# Tuning a nanobody against Spt5

The starting design is a 124-residue nanobody that sits with all three CDR loops and part of its framework against the transcription elongation factor Spt5 from Nitrososphaerota.

Target sequence: MSEQPIQKPRFFMVKVTAGQERNVARIIEGRITSPREGIYSILVLPGSKGYVFIEAESKERVSLITQGIRHVKARAIMPVKKEELMVHLLEKPAVEMLAVGDFVEIISGPFQGISGKVIRVDKPKNEVTIEPADAAFPLPISVPADQVRVVKQREV

Starting nanobody: QVQLVESGGGLVQAGDSLTLSCAASGRTSGILVVGWFRQHPGKEREFVASIQSSNGRTYYADSVKGRFTISRDDVKNMVYLQMNSLKPEDTAVYYCAALVLEYIGGRRRHYVYWGQGTQVTVSS

The two are predicted to dock like this:
């Protein structure tokens, strides 16, 4: 019985033509026949245009699996530090950062300056519906989720 | 300033239909949302339905979903509430309300305007 060092998978970002991320990911996925090839996951992150992220054993494995793909840029493969990957992973559509019951302020558009509680979240349309906090404004308001910010209340 | 005048209220029997109208006049270009509220005897006003100008989104209270439809005519500055399958519990004074964006002295402000109300009575 032999002990071998535990090898932790590394992450790599692969620069691709913007708009081609899913196509490149699909081609790479089609080339993987076994996890033993040292490619463990492929990530296309919504907030990271022009990149595909690959979890792999080594840079050499990423180079082999991406070889010959039209939309992969020259010198495309860079190791990704955990901190940098977390930034890309935390980039979510604005609507996914919102929940019913959140207190928000509208920061752009014709409703700018109105605050209230989120009463509906429409993820497919990236919209939220807000019940204004001012009792004089009892009308629900629907806005794009990127027009609001969450306003956390502090205990007083 | 915006003025709102409701019309179309009256006495009907349960199961009947009725259309309420809300006519907006004055500086109507700043209207962002128009809605209907109702007030039962001895109770506070409650939300019924609304329509948002920018995206056409409509909202309904649960008690009226499937029976009431809000719509608007931007050319005439009219908002309508079609009320079908009316029930005695729909008896109330119905108010039109509008959320309006106005610029006063170069500063933006939001105002809510209310109509005077129209009575709807549904007898069994």
């Amino acid at each position: 019985m032999s002990e071998q060092p535990i090898q932790k998978p590394r992450f790599f970002m692969v620069k691709v033509t913007a708009g081609q991320e899913r196509n490149v990911a699909r081609i790479i996925e089609g080339r993987i026949t076994s996890p033993r090839e040292g490619i463990y996951s492929i990530l296309v992150l919504p907030g990271s245009k022009g990149y595909v992220f690959i979890e792999a054993e080594s840079k050499e494995r990423v180079s082999l699996i991406t070889q010959g793909i039209r939309h992969v840029k020259a010198r495309a493969i860079m190791p990704v530090k955990k901190e940098e990957l977390m930034v890309h992973l935390l980039e979510k559509p604005a609507v996914e950062m919102l929940a019913v019951g959140d207190f928000v302020e509208i920061i752009s558009g014709p409703f700018q300056g109105i605050s209230g509680k989120v009463i509906r979240v429409d993820k497919p349309k990236n919209e939220v519906t807000i019940e204004p906090a001012d009792a004089a404004f009892p009308l629900p308001i629907s806005v794009p989720a990127d027009q609001v910010r969450v306003v956390k209340q502090r205990e007083v | 300033q915006v003025q709102l005048v409701e019309s179309g209220g009256g006495l009907v029997q349960a199961g009947d239909s009725l259309t309420l109208s809300c006519a907006a006049s004055g500086r109507t270009s700043g209207i962002l949302v128009v809605g209907w509220f109702r007030q039962h005897p001895g109770k506070e006003r409650e939300f019924v339905a609304s329509i948002q100008s920018s995206n056409g989104r409509t909202y309904y209270a649960d008690s009226v979903k499937g029976r009431f439809t809000i719509s608007r005519d931007d050319v005439k500055n009219m908002v309508y509430l079609q009320m079908n399958s009316l029930k005695p519990e729909d008896t109330a004074v119905y108010y039109c309300a509008a959320l309006v964006l106005e610029y006063i002295g170069g500063r933006r402000r939001h105002y809510v305007y209310w109509g005077q109300g129209t009575q709807v009575t549904v007898s069994s």

Its hydrophobic side chains cover two Spt5 loops, Pro110–Phe111 and Phe137–Pro140, while CDR2 makes polar contacts around Spt5 Glu127 and Ser142. Residues belong to the nanobody unless marked as Spt5's or the target's, and numbering is sequential along each chain.

Nothing here was measured: all structures and effects on binding are computed predictions. Each candidate is built on, and compared with, the working design, the best so far.

## Val112→Asn

Val112 in CDR3 rests against Spt5 Phe137. What happens with a polar amide there?

Result: The modelled interaction gets stronger, and this becomes the working design. Asn112 keeps that contact and hydrogen-bonds to Spt5 Asp134, while Ala97 and Trp114 replace Leu99 against the ring. Either change could contribute.

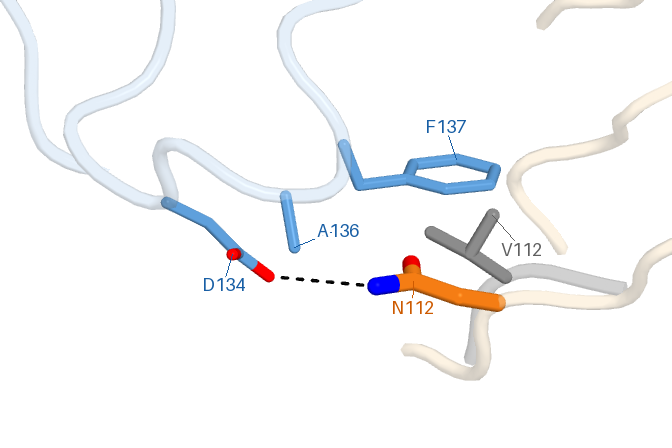
Val112→Asn beside Spt5 Asp134 and Phe137, with the old side chain gray, the new one orange and target residues blue. Here and below, any dashes link polar atoms that lie close in one sampled model; the text goes by what most predictions agree on, which may be fewer bonds.

## Gln52→Met

Gln52 in CDR2 touches Spt5 Phe111 and Ser142, hydrogen-bonding to the latter's backbone. Can methionine stand in?

Result: The mutation is predicted to be strongly deleterious and is dropped. No reliable pose emerges, so blaming methionine's inability to make that bond is only a guess.

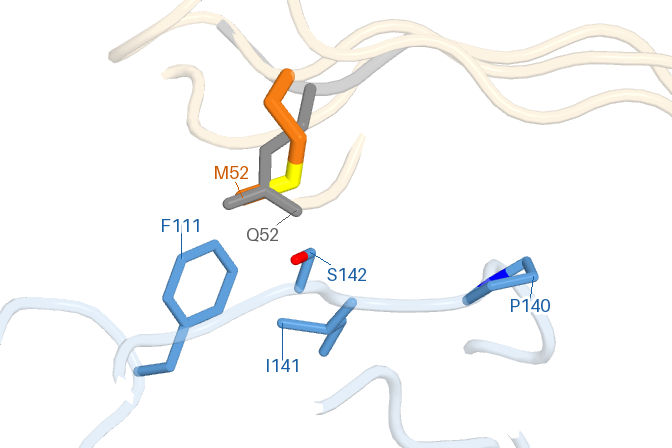
Gln52→Met near Spt5 Phe111 and Ser142.

## Arg57→Thr

Arg57 in CDR2 forms salt bridges with Spt5 Asp122 and Glu127 but lies near the target's positive Lys125. How does small, uncharged threonine compare?

Result: It is inferior by the score, so arginine stays. Thr57 touches Spt5 Ser142, which apparently cannot repay the lost salt bridges in this setting. Asn112 also loses its contacts.

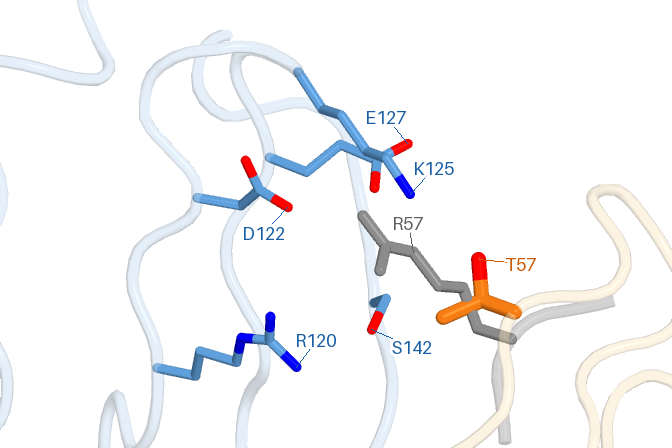
Arg57→Thr with Spt5 Asp122, Lys125, Glu127 and Ser142.

## Ser50→Thr

Ser50 in CDR2 only grazes Spt5 Leu139 and Pro140. What does an extra methyl group do?

Result: The modelled interaction gets much weaker, and serine remains. Thr50 meets Spt5 Leu139, but Phe47 loses that residue and Gln52 loses Spt5 Phe111, suggesting that the methyl disturbs these particular neighbours.

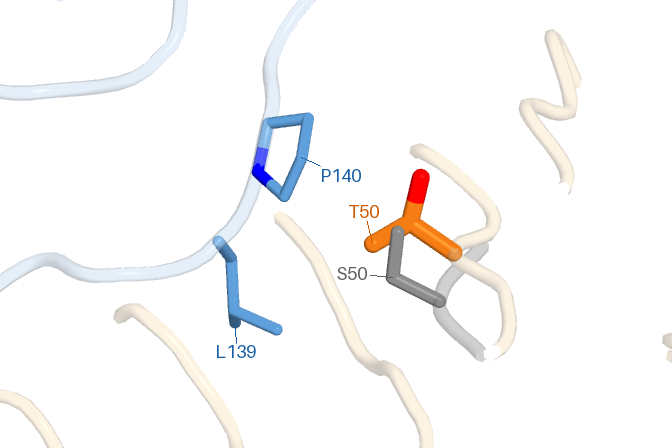
Ser50→Thr beside Spt5 Leu139 and Pro140.

## Tyr59→Gln

Tyr59 in CDR2 lies against Spt5 Thr129 and Pro140, hydrogen-bonding to the threonine. Would a flexible amide suit this surface?

Result: The candidate is far inferior by the score and is discarded. Gln59 hydrogen-bonds to Spt5 Arg120 and Ser142, but these bonds seem a poor exchange for the ring's packing. Lys65 also ends up near that positive arginine.

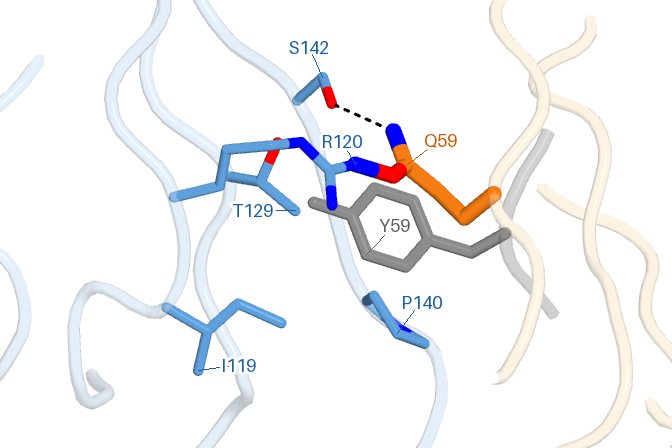
Tyr59→Gln among Spt5 Arg120, Thr129, Pro140 and Ser142.

## Ala97→Leu + Leu101→Ile + Asn112→Gln

In CDR3, Ala97 and Asn112 touch Spt5 Phe137, Asn112 bonds to Spt5 Asp134, and Leu101 meets Spt5 Pro110. What follows from reshaping all three?

Result: The combination is predicted to be deleterious and is not kept. Ile101 retains the proline contact, Leu97 shifts to Spt5 Leu139, and Gln112 hardly reaches the target. Looser packing around Spt5 Phe137 may be responsible, though no single mutation can be blamed.

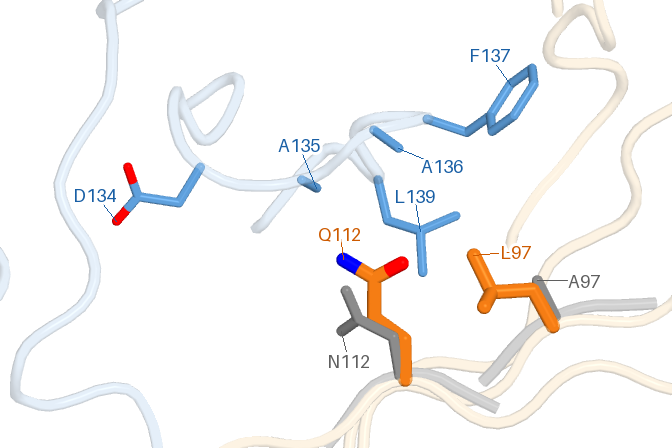
Ala97→Leu + Asn112→Gln near Spt5 Asp134, Phe137 and Leu139.

## Leu32→Val

Leu32 in CDR1 spans Spt5 Pro110 and Phe111. How does a shorter hydrophobic side chain fare?

Result: The modelled interaction becomes far weaker, so leucine stays. Val32 reaches only the phenylalanine, suggesting that length matters, and Asn112 loses its bond to Spt5 Asp134.

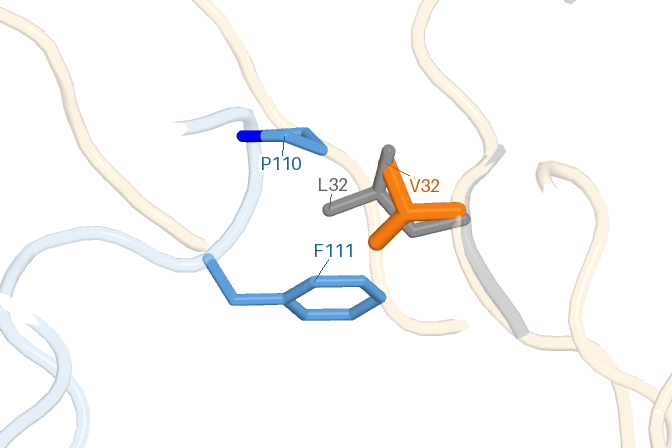
Leu32→Val against Spt5 Pro110 and Phe111.

## Val33→Ile

Val33 in CDR1 contacts Spt5 Phe111 and Leu139. Does one more carbon matter?

Result: The mutation is predicted to be neutral and is not adopted. Ile33 additionally reaches Spt5 Ile141, but hydrogen bonds from Arg108 and Asn112 disappear, perhaps cancelling the gain.

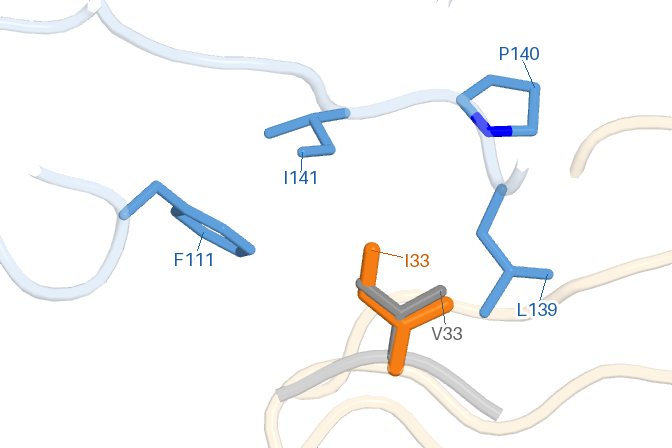
Val33→Ile with Spt5 Phe111, Leu139 and Ile141.

## Leu32→Thr + Gly35→Arg + Tyr113→Trp

Leu32 covers Spt5 Pro110 and Phe111, while Gly35 in CDR1 and Tyr113 in CDR3 merely brush Spt5 Leu139 and Phe137, respectively. What comes of adding polarity, charge and bulk together?

Result: Far inferior by the score, this candidate is set aside without a dependable pose. Arginine might crowd the hydrophobic loop, or threonine might lack leucine's reach, but the effects cannot be separated.

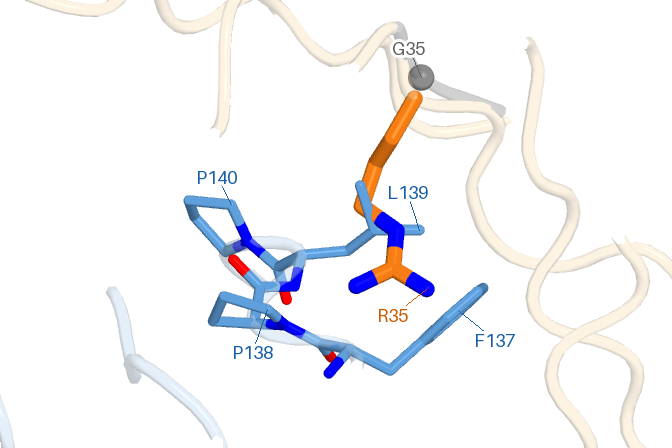
Gly35→Arg, overlaid on the working design's pose, near Spt5 Phe137–Pro140.

## Gln52→Met + Arg57→Thr + Leu99→Lys

Gln52 bonds to the backbone of Spt5 Ser142, Arg57 pairs with Spt5 Asp122 and Glu127, and Leu99 in CDR3 touches Spt5 Phe111. How do two familiar mutations behave alongside a new lysine?

Result: The trio is predicted to be beneficial and enters the working design. Met52 lies against Spt5 Phe111, Ile141 and Ser142; Thr57 and Asn55 hydrogen-bond to Spt5 Glu127; and Ser50 bonds to the backbone of Spt5 Pro140. Lys99 contacts Spt5 Phe111, Ile114 and Phe137, probably through its long hydrocarbon stem. Two of these mutations were unfavourable alone, so their effects evidently depend on context.

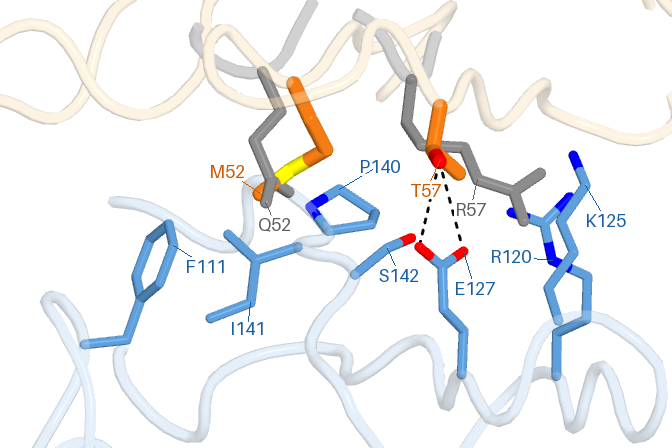
Gln52→Met + Arg57→Thr near Spt5 Phe111, Glu127, Ile141 and Ser142.

## Ser50→Thr

Ser50 now touches Spt5 Leu139 and bonds to the target backbone at Pro140. How does threonine do in these surroundings?

Result: This time it is predicted to be neutral, and serine is retained. Thr50 preserves the bond and shifts its packing to the proline. The earlier penalty apparently depended on the surrounding interface.

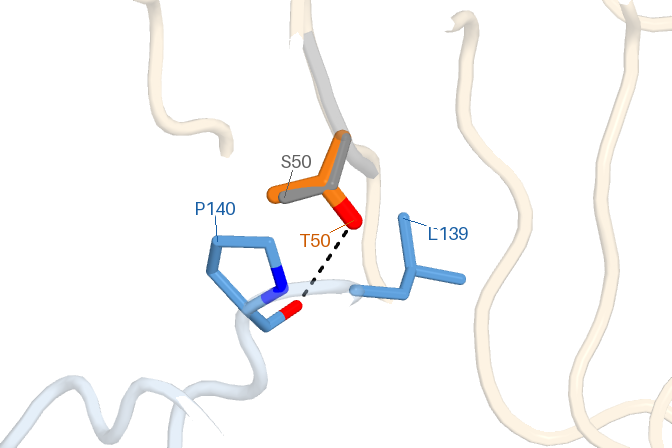
Ser50→Thr next to Spt5 Leu139 and Pro140.

## Lys99→Ala

Lys99 stretches across Spt5 Phe111, Ile114 and Phe137. What if it is trimmed to a methyl group?

Result: The modelled interaction gets much weaker, with no trustworthy pose, and lysine stays. This design probably needs a long side chain here to bridge the two target loops.

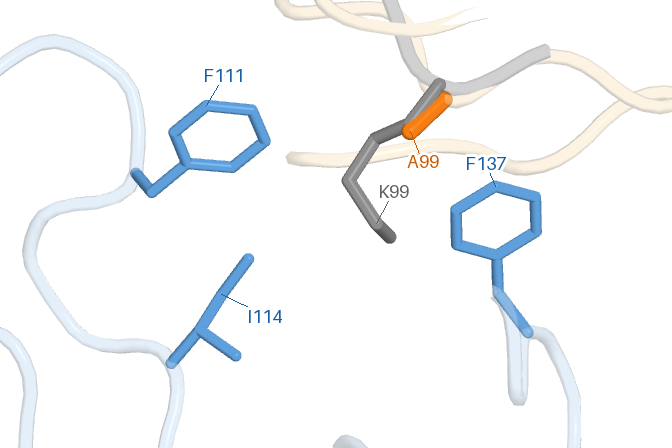
Lys99→Ala with Spt5 Phe111, Ile114 and Phe137.

## Ser53→Gly

Ser53 in CDR2 has no lasting contact with Spt5. What does removing its side chain do?

Result: The candidate is about level by the score, leaving the working design unchanged. Gly53 makes no steady contact either, so the hydroxyl seems dispensable.

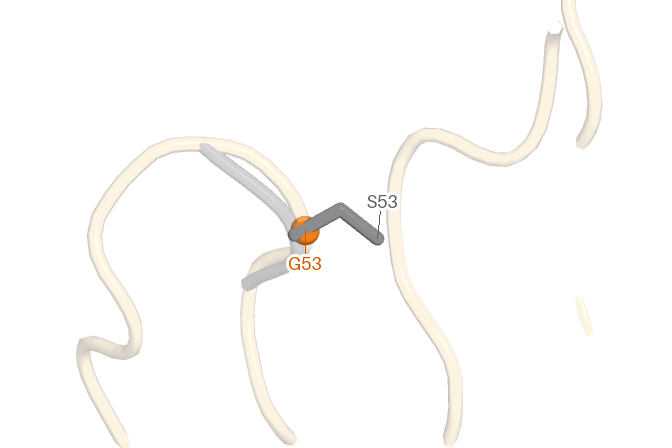
Ser53→Gly in the nanobody.

## Leu32→Phe

Leu32 still sits on Spt5 Pro110 and Phe111. Does an aromatic ring suit those partners?

Result: The mutation is predicted to be strongly deleterious and is rejected. Phe32 keeps both contacts, but Val33 loses Spt5 Phe111 and Arg108 loses its bond to the backbone of Spt5 Gly109. The ring may push its neighbours away.

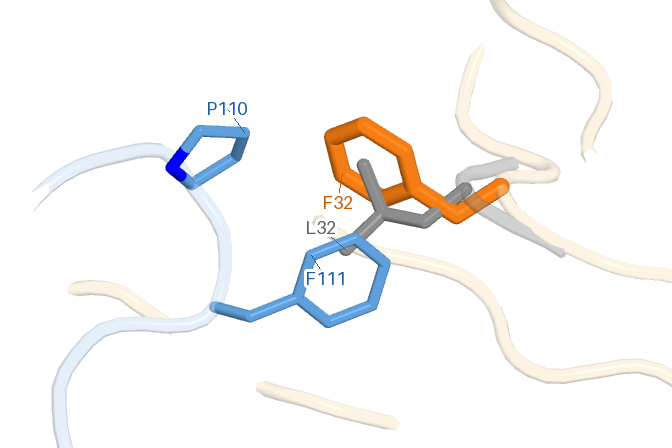
Leu32→Phe against Spt5 Pro110 and Phe111.

## Tyr59→Ile

Tyr59 now covers Spt5 Ile119, Arg120, Thr129 and Pro140. Can a branched aliphatic side chain do the job?

Result: The modelled interaction weakens, so tyrosine remains. Ile59 gains Spt5 Ile141 but gives up Spt5 Ile119 and Arg120, while Thr57 and Thr58 lose hydrogen bonds. As with glutamine, the ring's broad surface seems to be missed.

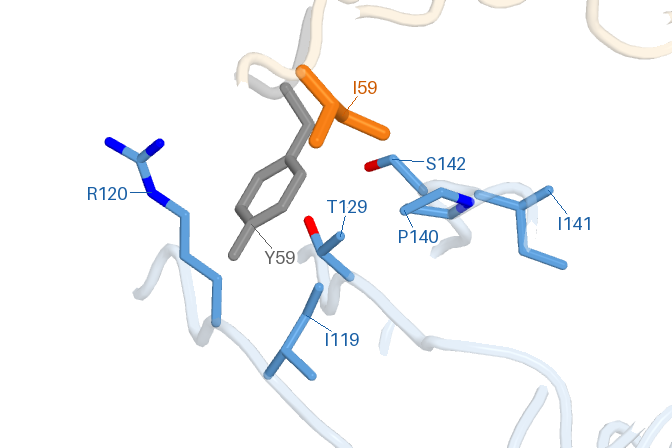
Tyr59→Ile among Spt5 Ile119, Arg120, Thr129, Pro140 and Ile141.

## Tyr111→Val

The nanobody's Tyr111, in CDR3, makes no steady contact with the target. Will a smaller residue make a difference?

Result: The candidate is superior by the score and is kept. Val111 has no steady target contact either, so the contacts do not explain the gain.

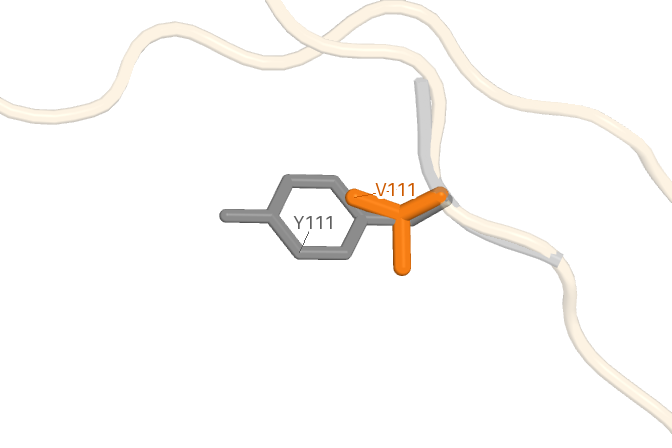
Tyr111→Val in the nanobody.

## What Spt5 asks of a binder

The best design carries Gln52→Met + Arg57→Thr + Leu99→Lys + Tyr111→Val + Val112→Asn. It is far superior to the start by the score, and its interface is predicted with confidence.

Final nanobody: QVQLVESGGGLVQAGDSLTLSCAASGRTSGILVVGWFRQHPGKEREFVASIMSSNGTTYYADSVKGRFTISRDDVKNMVYLQMNSLKPEDTAVYYCAAKVLEYIGGRRRHVNYWGQGTQVTVSS

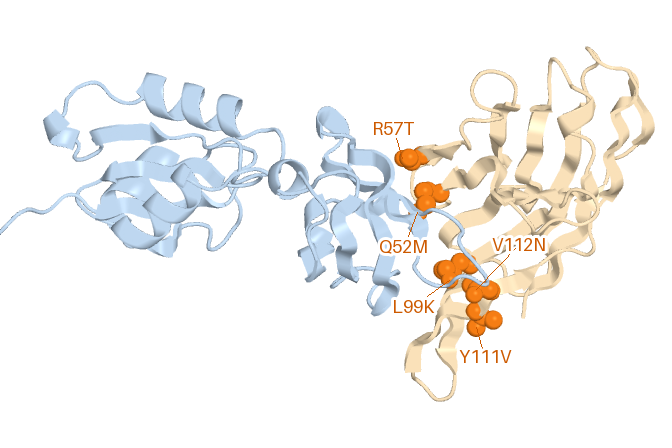
The final complex, with Spt5 pale blue, the nanobody pale orange and the mutated side chains as orange spheres.

The predictions favor closely fitted hydrophobic cover over the two Spt5 loops. Leu32, Val33, Leu101 and His110 gather around Spt5 Pro110–Phe111, framework Phe37 and Phe47 cover Spt5 Pro138–Pro140, and the long Lys99 links the patches. Ala97, Asn112 and Trp114 surround Spt5 Phe137. Asparagine is preferred to valine at 112, although its bond to Spt5 Asp134 is absent from the final model.

In CDR2, the predictions favor an aromatic residue at 59, a small hydroxyl-bearing one at 50, and polar partners for Spt5 Glu127 at 55 and 57. Met52 and Thr57 are favored as a set with Lys99, and disfavored singly.

They argue against shortening or enlarging Leu32, removing the ring at 59 and truncating Lys99, and against gaining a new contact at the cost of the neighbours' packing.